Student: The site on this target, the DnaA regulatory inactivator Hda from Rhodobacterales, includes a tryptophan on a loop near the start of the chain. How does the minibinder meet it?

The target sequence is: MSDQLAFDWPPRVTFGAEAYFVSEANAAAYAMVTAPKGWPDGKLVVTGPTGSGKTHLARLFADNAGAVILDAPRISGAAPLPDASNVVVEDADRLPPQAEEYLFHLHNRLRAEGGRLLLTAARPPSRWPLTLPDLASRLQAATVVTIGDPDDRLLSAVLMKLMQDRQLSPDPRLVPWLIKRMDRSFAAAAAIIARLDLEALGAKRRITARFAGEILDFDTDDS

The starting binder is: SNYEDLSKEGKELLKELYELVEKEKPNYDRISEVAIMLSFLGADRMFPEVFEYMFKKGSPYAPFIFPNFMFAASEKGKKELEKAREKLLAEQ

Modelled complex:
């Protein structure tokens, strides 16, 4: 048998709101997602804020394992369970109450068949508004890995790159000012730079910390 | 191939990038920072060579660092990176 490295290429990286790349903040989550044999009871919960890369990790698992991806808010509860040994449930903290029995049956089938279940959410299972006690018990026992906040130096470099891509020349004080105030995610960085670009063009103004303070309406006492 | 045209700072950062990708556990944040700095210097034209080096060494981290290079690269650099990836995958 060939001894060639057997690794699957990740899906094309999307630089929109959700997915970027491996960072120290997400490295533990990447390690768990890429090693599904190590998942206790075959299930894993990945938590993190919007834009942290949860969906990218979910798609990486799905591509590697041939998993079906379900969107928890859109589960009807009436559909048949997917015919797959590996399943992703995205945004599981937004599972509607009428879909709880569906997910409970899915969980039980996958566990019985030695399949794998990856769930993504903004918060840990103990904070999901689950009404079915048997489901809550199962999901609250799951291993949780959390995508953390980006390092300040890296977030600063990302902001500078995003501005360079748009050919912006902001006041040098803008990036340190943003770092102290913004939501700490790459998605927030992208949205902020896009918003400032659009608003500065319309107002015919330079992008300064003062301008950013006027546009972004951070809860701050520094302008 | 374009190493000789790099600035002194570009050559130093590229040397650091090679040292970073040699480590058994990559410092993903520093790799991304260095890649972005290299791109600001126009040195992202070297990314295909660094990536090919990692790939041919059998680094298990090559596919995880590729997106970091793609983010950091200029539009021209992105096209060259994709071309390098396609070539290397076809050779497997």
């Amino acid at each position: 048998m060939s001894d060639q490295l057997a690794f699957d290429w990740p899906p094309r990286v999307t630089f929109g709101a959700e997915a970027y790349f491996v960072s120290e903040a997400n490295a533990a989550a990447y390690a768990m997602v890429t090693a599904p044999k190590g998942w206790p009871d075959g299930k894993l919960v990945v938590t993190g804020p919007t834009g942290s890369g949860k969906t990218h990790l979910a798609r990486l698992f799905a591509d590697n394992a041939g998993a079906v991806i379900l969107d928890a808010p859109r589960i009807s509860g009436a559909a048949p369970l997917p015919d797959a040994s590996n399943v992703v449930v995205e945004d599981a903290d937004r599972l509607p109450p009428q879909a709880e029995e569906y997910l409970f049956h899915l969980h039980n089938r996958l566990r019985a068949e030695g399949g794998r279940l990856l769930l993504t959410a903004a918060r840990p299972p103990s904070r999901w508004p689950l009404t079915l006690p048997d489901l809550a018990s199962r999901l609250q026992a799951a291993t949780v890995v959390t995508i953390g906040d980006p390092d300040d130096r890296l977030l600063s470099a990302v902001l500078m790159k995003l501005m360079q891509d748009r050919q912006l020349s902001p006041d040098p004080r803008l990036v340190p000012w943003l770092i102290k105030r913004m939501d700490r995610s790459f998605a927030a960085a992208a949205a902020i730079i896009a918003r400032l670009d659009l608003e500065a063009l319309g107002a015919k103004r330079r992008i300064t910390a003062r301008f950013a303070g006027e546009i972004l309406d951070f809860d701050t006492d520094d302008s | 191939s374009n190493y000789e045209d790099l600035s002194k700072e570009g050559k130093e950062l590229l040397k650091e990038l090679y040292e970073l990708v040699e480590k058994e556990k990559p410092n993903y944040d520093r790799i991304s920072e260095v890649a972005i700095m290299l791109s600001f210097l126009g040195a992202d034209r070297m990314f295909p060579e660094v990536f090919e080096y990692m790939f041919k060494k059998g680094s298990p981290y090559a596919p995880f660092i590729f997106p970091n290079f793609m983010f950091a690269a200029s539009e021209k650099g992105k096209k060259e990176l994709e071309k390098a990836r396609e070539k290397l995958l076809a050779e497997q």

Tutor: That is target W9, and binder F51, F55, P63 and L89 are among the residues gathered around it. The binder also covers the target's loop from F21 to E24 and its helix from R153 to Q164. Every structure and every change in binding here is computed, with no measurement behind it.

Student: What happens when the binder takes the swaps F40Q and P63L?

Tutor: A large predicted loss, with no dependable pose. In the starting binder, F40 lies against target M160, K161 and Q164, and P63 against target F7 and W9. Glutamine is more polar than phenylalanine, and leucine lacks proline's rigid ring. Either could unsettle the fit.

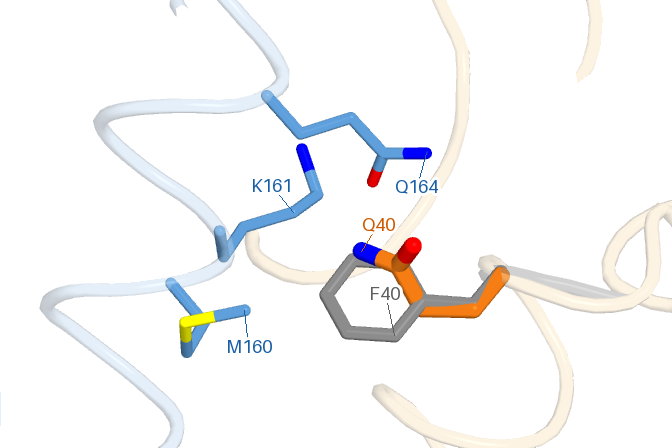
F40Q laid onto the earlier pose near target M160, K161 and Q164, with the old side chain gray, the new one orange and target residues blue. In every panel, a dashed line is a polar contact in that particular model; the description keeps to bonds found in a majority of the models.

Student: And F71M alone?

Tutor: That also brings a large predicted loss and leaves the pose uncertain. Binder F71 packs against target F21, V158, K161 and L162, and its backbone hydrogen-bonds to K161. Methionine is hydrophobic too, so this pocket seems to need the breadth and stiffness of a ring.

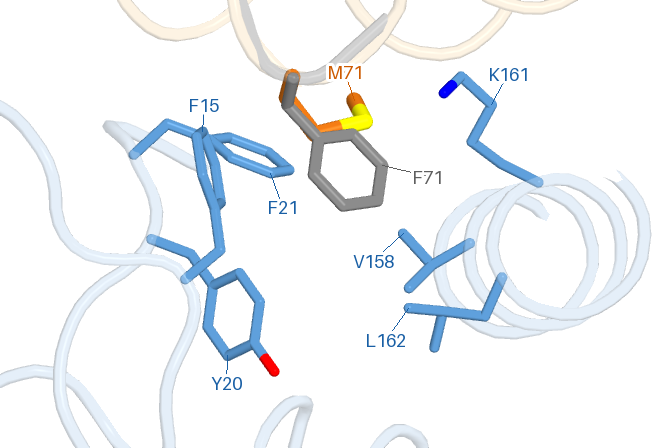
F71M laid onto the earlier pose among target F21, V158, K161 and L162.

Student: How about Y28F with S32L?

Tutor: The pair gives a large predicted gain and becomes the parent sequence. Binder F28 keeps the tyrosine's packing on target V22, S23 and A27 and its backbone hydrogen bond to E24, and now packs on E24 too. Binder S32 touches only target F21, whereas L32 reaches L154 as well, plausibly burying more hydrophobic surface. Elsewhere, binder P63 gains a backbone hydrogen bond to target Y30, and binder N68 leaves target F21.

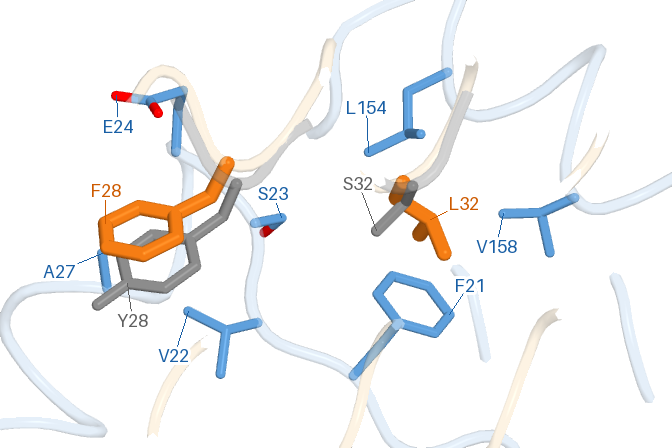
Y28F and S32L with target F21, V22, S23, E24, A27 and L154.

Student: What do F28E and A73V do to that parent?

Tutor: They cause a large predicted loss. Binder E28 retains only target S23 and gives up the backbone bond to E24. Binder A73 merely grazes target K161, while V73 makes a backbone hydrogen bond to it. Replacing a well-packed ring with a charge may outweigh that, though the swaps cannot be separated.

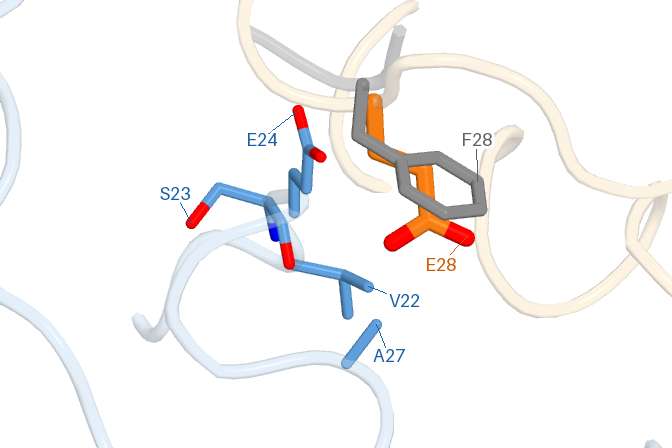
F28E beside target V22, S23, E24 and A27.

Student: Suppose the swaps are P26M and I36V.

Tutor: The result is a predicted loss. Binder position 26 hardly meets target E24 with either side chain. Binder I36 rests on target A157 and K161, but the shorter valine reaches only K161, and binder F40 slips off that lysine. Thinner packing could explain it, as could removing a loop proline.

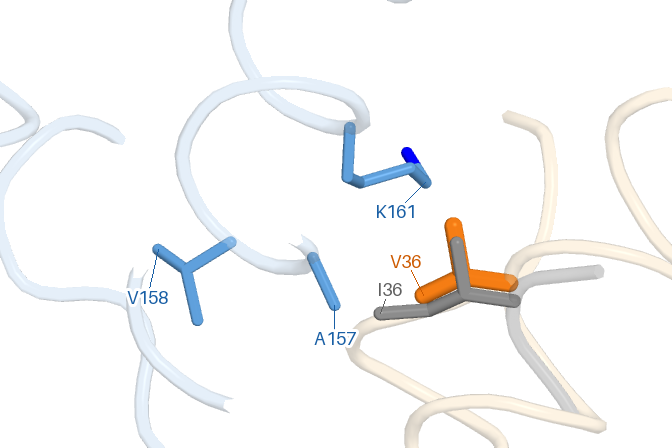
I36V near target A157, V158 and K161.

Student: What about F64I with R85Q?

Tutor: That design shows a predicted loss too. Binder F64 lies on target Y30 and A31; isoleucine keeps Y30 but trades A31 for F7 and V22. Binder R85 just brushes target P10, and glutamine holds no lasting contact. Binder P63 also loses its bond to target Y30, so the helix carrying P63 and F64 may sit less well.

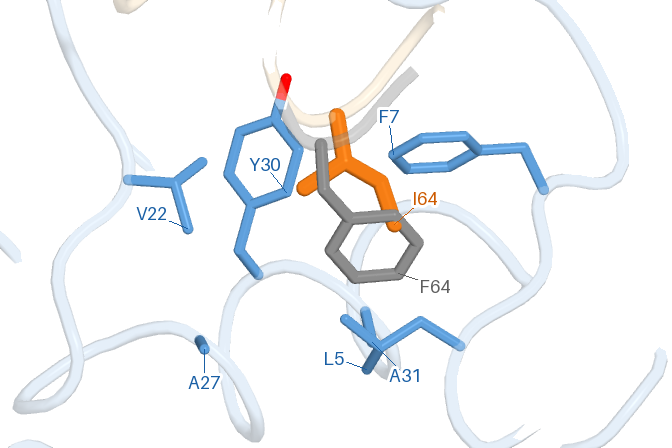
F64I among target F7, V22, Y30 and A31.

Student: And F28Y together with P67K?

Tutor: Together they produce a large predicted loss. Binder Y28 keeps most of the phenylalanine's contacts, dropping only the packing on target E24. Binder P67 sits lightly against target Y20, F21, V22 and Y30, whereas lysine presses on the two tyrosines, and the bond from binder P63 to target Y30 disappears. A long, charged side chain may suit this nonpolar spot poorly.

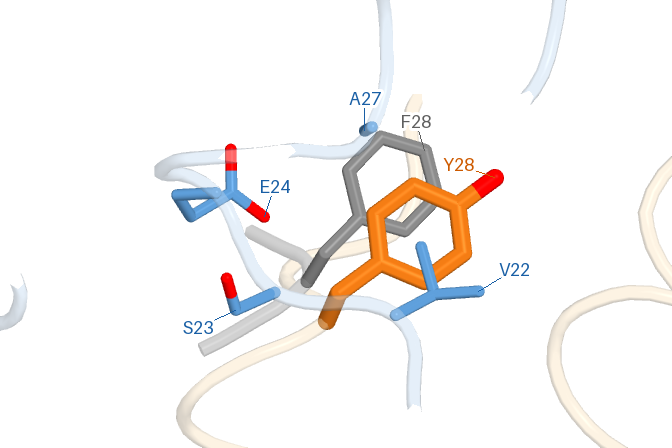
F28Y next to target V22, S23, E24 and A27.

Student: How does D29S with F71K fare?

Tutor: It suffers a large predicted loss, and no convincing pose emerges. In the parent sequence, binder D29 hydrogen-bonds to the backbone of target E24 and packs on L154. Lysine at binder position 71 would put a positive charge in a hydrophobic pocket beside target K161. Given the methionine result, losing the ring may be enough.

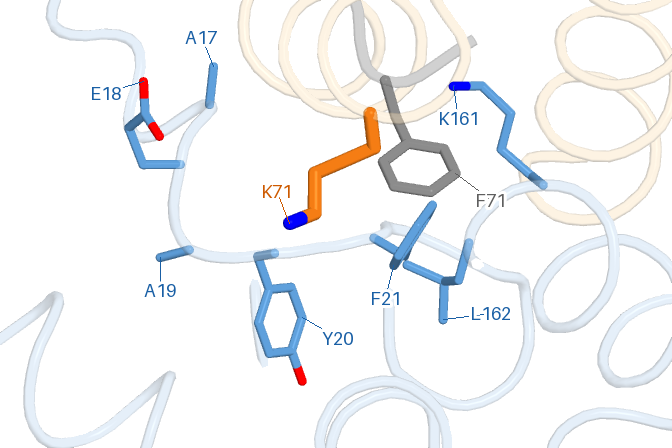
F71K near target A19, F21, K161 and L162.

Student: What does F55Y do?

Tutor: Predicted binding is essentially unchanged. Either ring at this binder position packs on target W9, so the added hydroxyl seems tolerated without being useful. The parent sequence keeps F55.

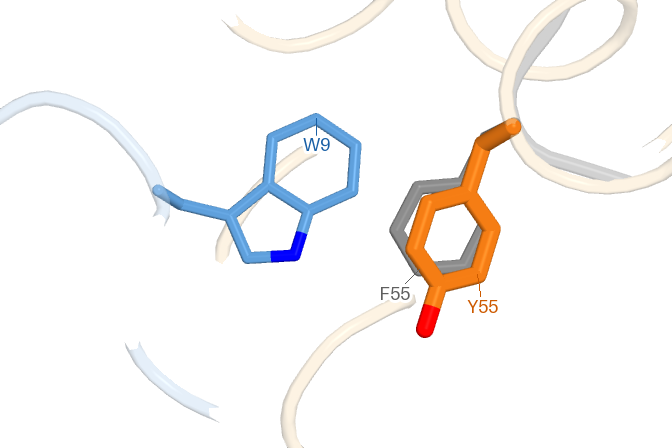
F55Y beside target W9.

Student: What follows from F28K and F71D?

Tutor: A large predicted loss, again without a trustworthy pose. Both binder rings give way to charges, one from its bed on target V22 through E24 and A27, the other from the pocket by target F21 and V158. Aspartate might pair with target K161, but it could hardly fill that space. Neither swap can be blamed alone.

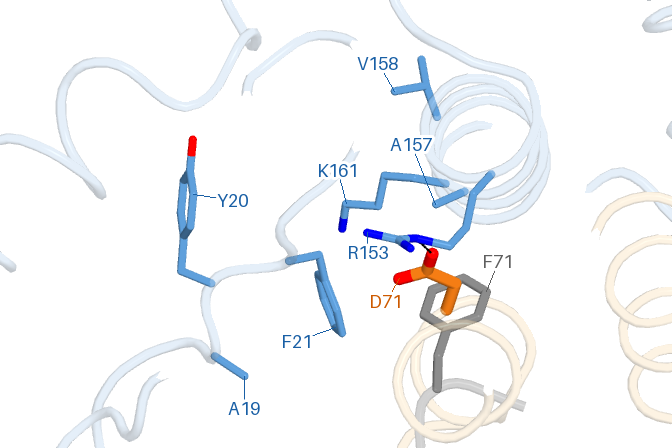
F71D near target F21, V158 and K161.

Student: And D29Y with F51I?

Tutor: The predicted loss is large. Binder Y29 packs on target R153 and L154 but lacks the aspartate's hydrogen bond to the E24 backbone. Binder L32 comes off target L154, perhaps crowded out. Meanwhile, isoleucine at binder position 51 fails to hold the phenylalanine's contact with target W9, so both patches are disturbed.

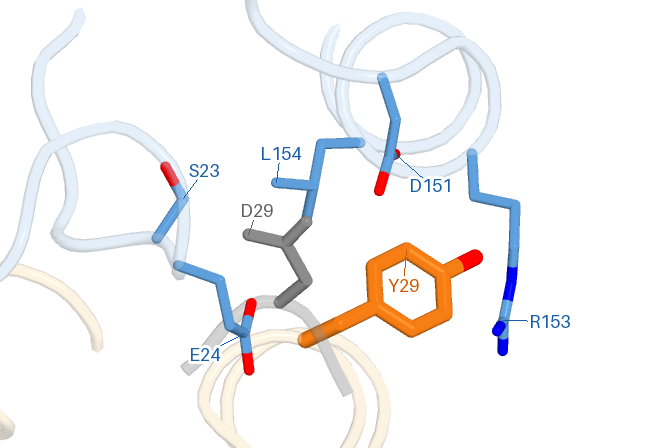
D29Y among target E24, D151, R153 and L154.

Student: What about F28Y by itself?

Tutor: There is no appreciable predicted change, and F28 stays. Tyrosine makes the same contacts with target V22, S23, E24 and A27. This suggests that S32L supplies most of the earlier gain, and that P67K accounts for the loss when paired with F28Y.

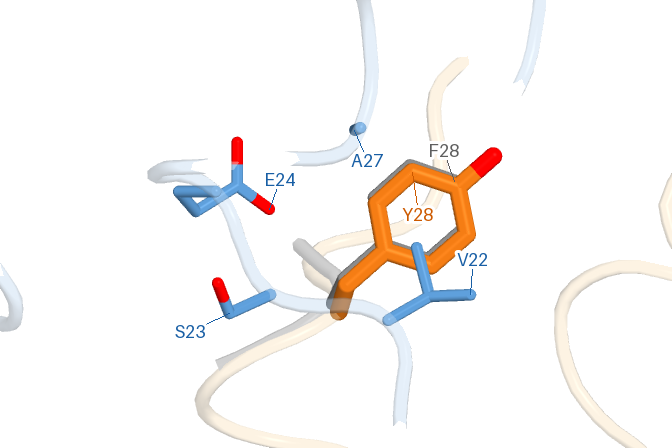
F28Y alone, with target V22, S23, E24 and A27.

Student: How does N68D turn out?

Tutor: As a large predicted loss. Binder N68 packs on target V22 and hydrogen-bonds to its backbone. With aspartate, the binder adopts a different pose, in which D68 forms a salt bridge with target R153. Asparagine's amide can donate a hydrogen bond and a carboxylate cannot, which may be why the original arrangement fails.

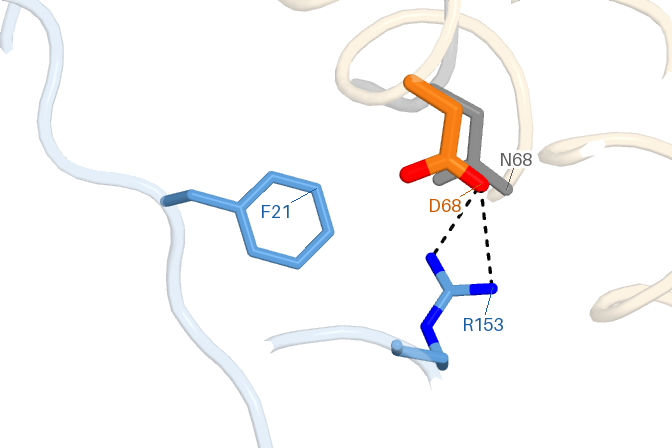
N68D with target F21 and R153, the earlier binder laid onto the variant's pose.

Student: What is the effect of R30D on the binder?

Tutor: It yields a predicted gain, and this design becomes the parent sequence. Binder R30 holds a positive charge close to target R153, while D30 forms a salt bridge with it. Turning repulsion into attraction is the likely reason. Binder N27 also picks up packing on target E24, and binder P67 on target V22.

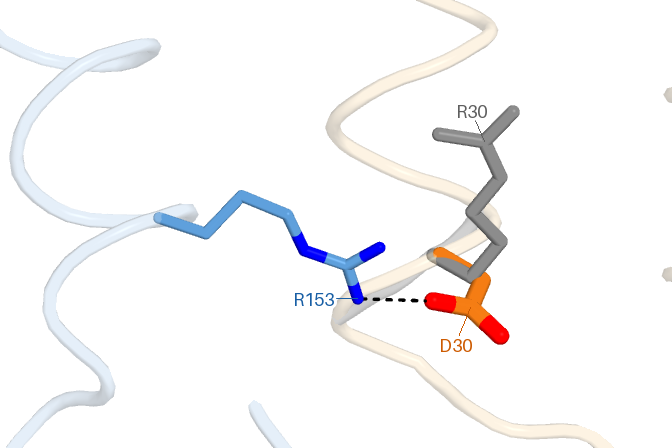
R30D beside target R153.

Student: And E33T?

Tutor: Predicted binding stays about level, so the parent sequence keeps E33. That binder glutamate forms a salt bridge with target R153 and packs on R153 and L154, but lies near the negative target D151. Threonine keeps only the R153 packing. Losing an attraction and a repulsion together may roughly cancel, especially with binder D30 available to pair with the arginine.

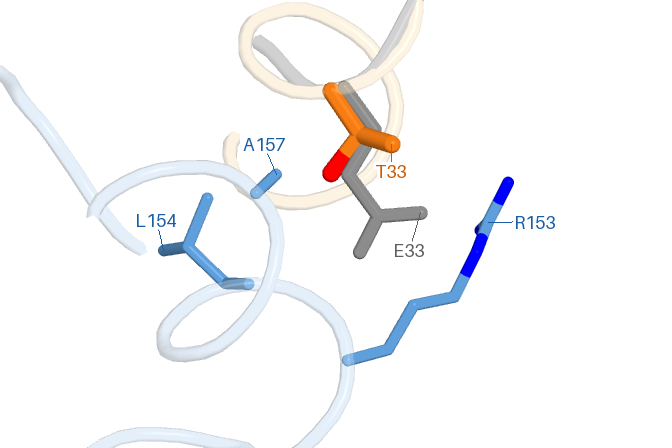
E33T near target R153, L154 and A157.

Student: Which design comes out best overall?

Tutor: The one carrying Y28F, R30D and S32L, a large predicted gain over the start, with a confidently modelled interface.

Its sequence is: SNYEDLSKEGKELLKELYELVEKEKPNFDDILEVAIMLSFLGADRMFPEVFEYMFKKGSPYAPFIFPNFMFAASEKGKKELEKAREKLLAEQ

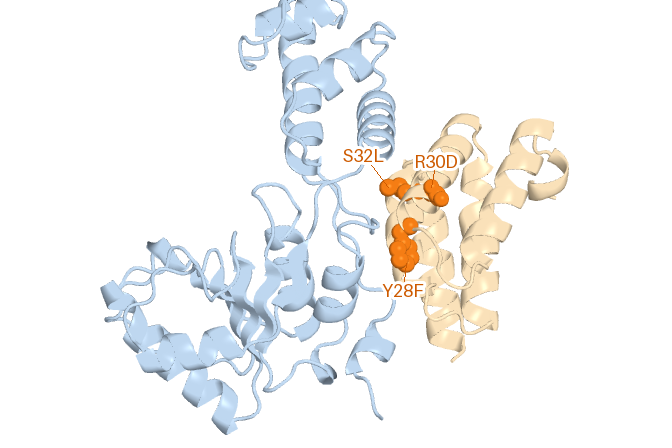
The whole final complex, with the target pale blue, the binder pale orange and the side chains that differ from the start as orange spheres.

Student: So what does this target want from a binder?

Tutor: The predictions favor phenylalanine at binder position 71, in the pocket by target F21, V158 and K161, and leucine at 32, bridging target F21 and L154. They favor an aromatic ring at 28 against the target's V22 to E24 loop, an acid at 30 facing target R153, and asparagine at 68 bonding to the backbone of target V22. Either phenylalanine or tyrosine serves at binder position 55 against target W9, and 33 tolerates threonine.

Binder D29, I36, F40, F51, P63 and F64 look worth keeping, though the evidence for each comes from paired swaps. The predictions argue against removing the ring at 71, placing a positive charge opposite target R153, or introducing charges at binder positions 28, 67 and 68.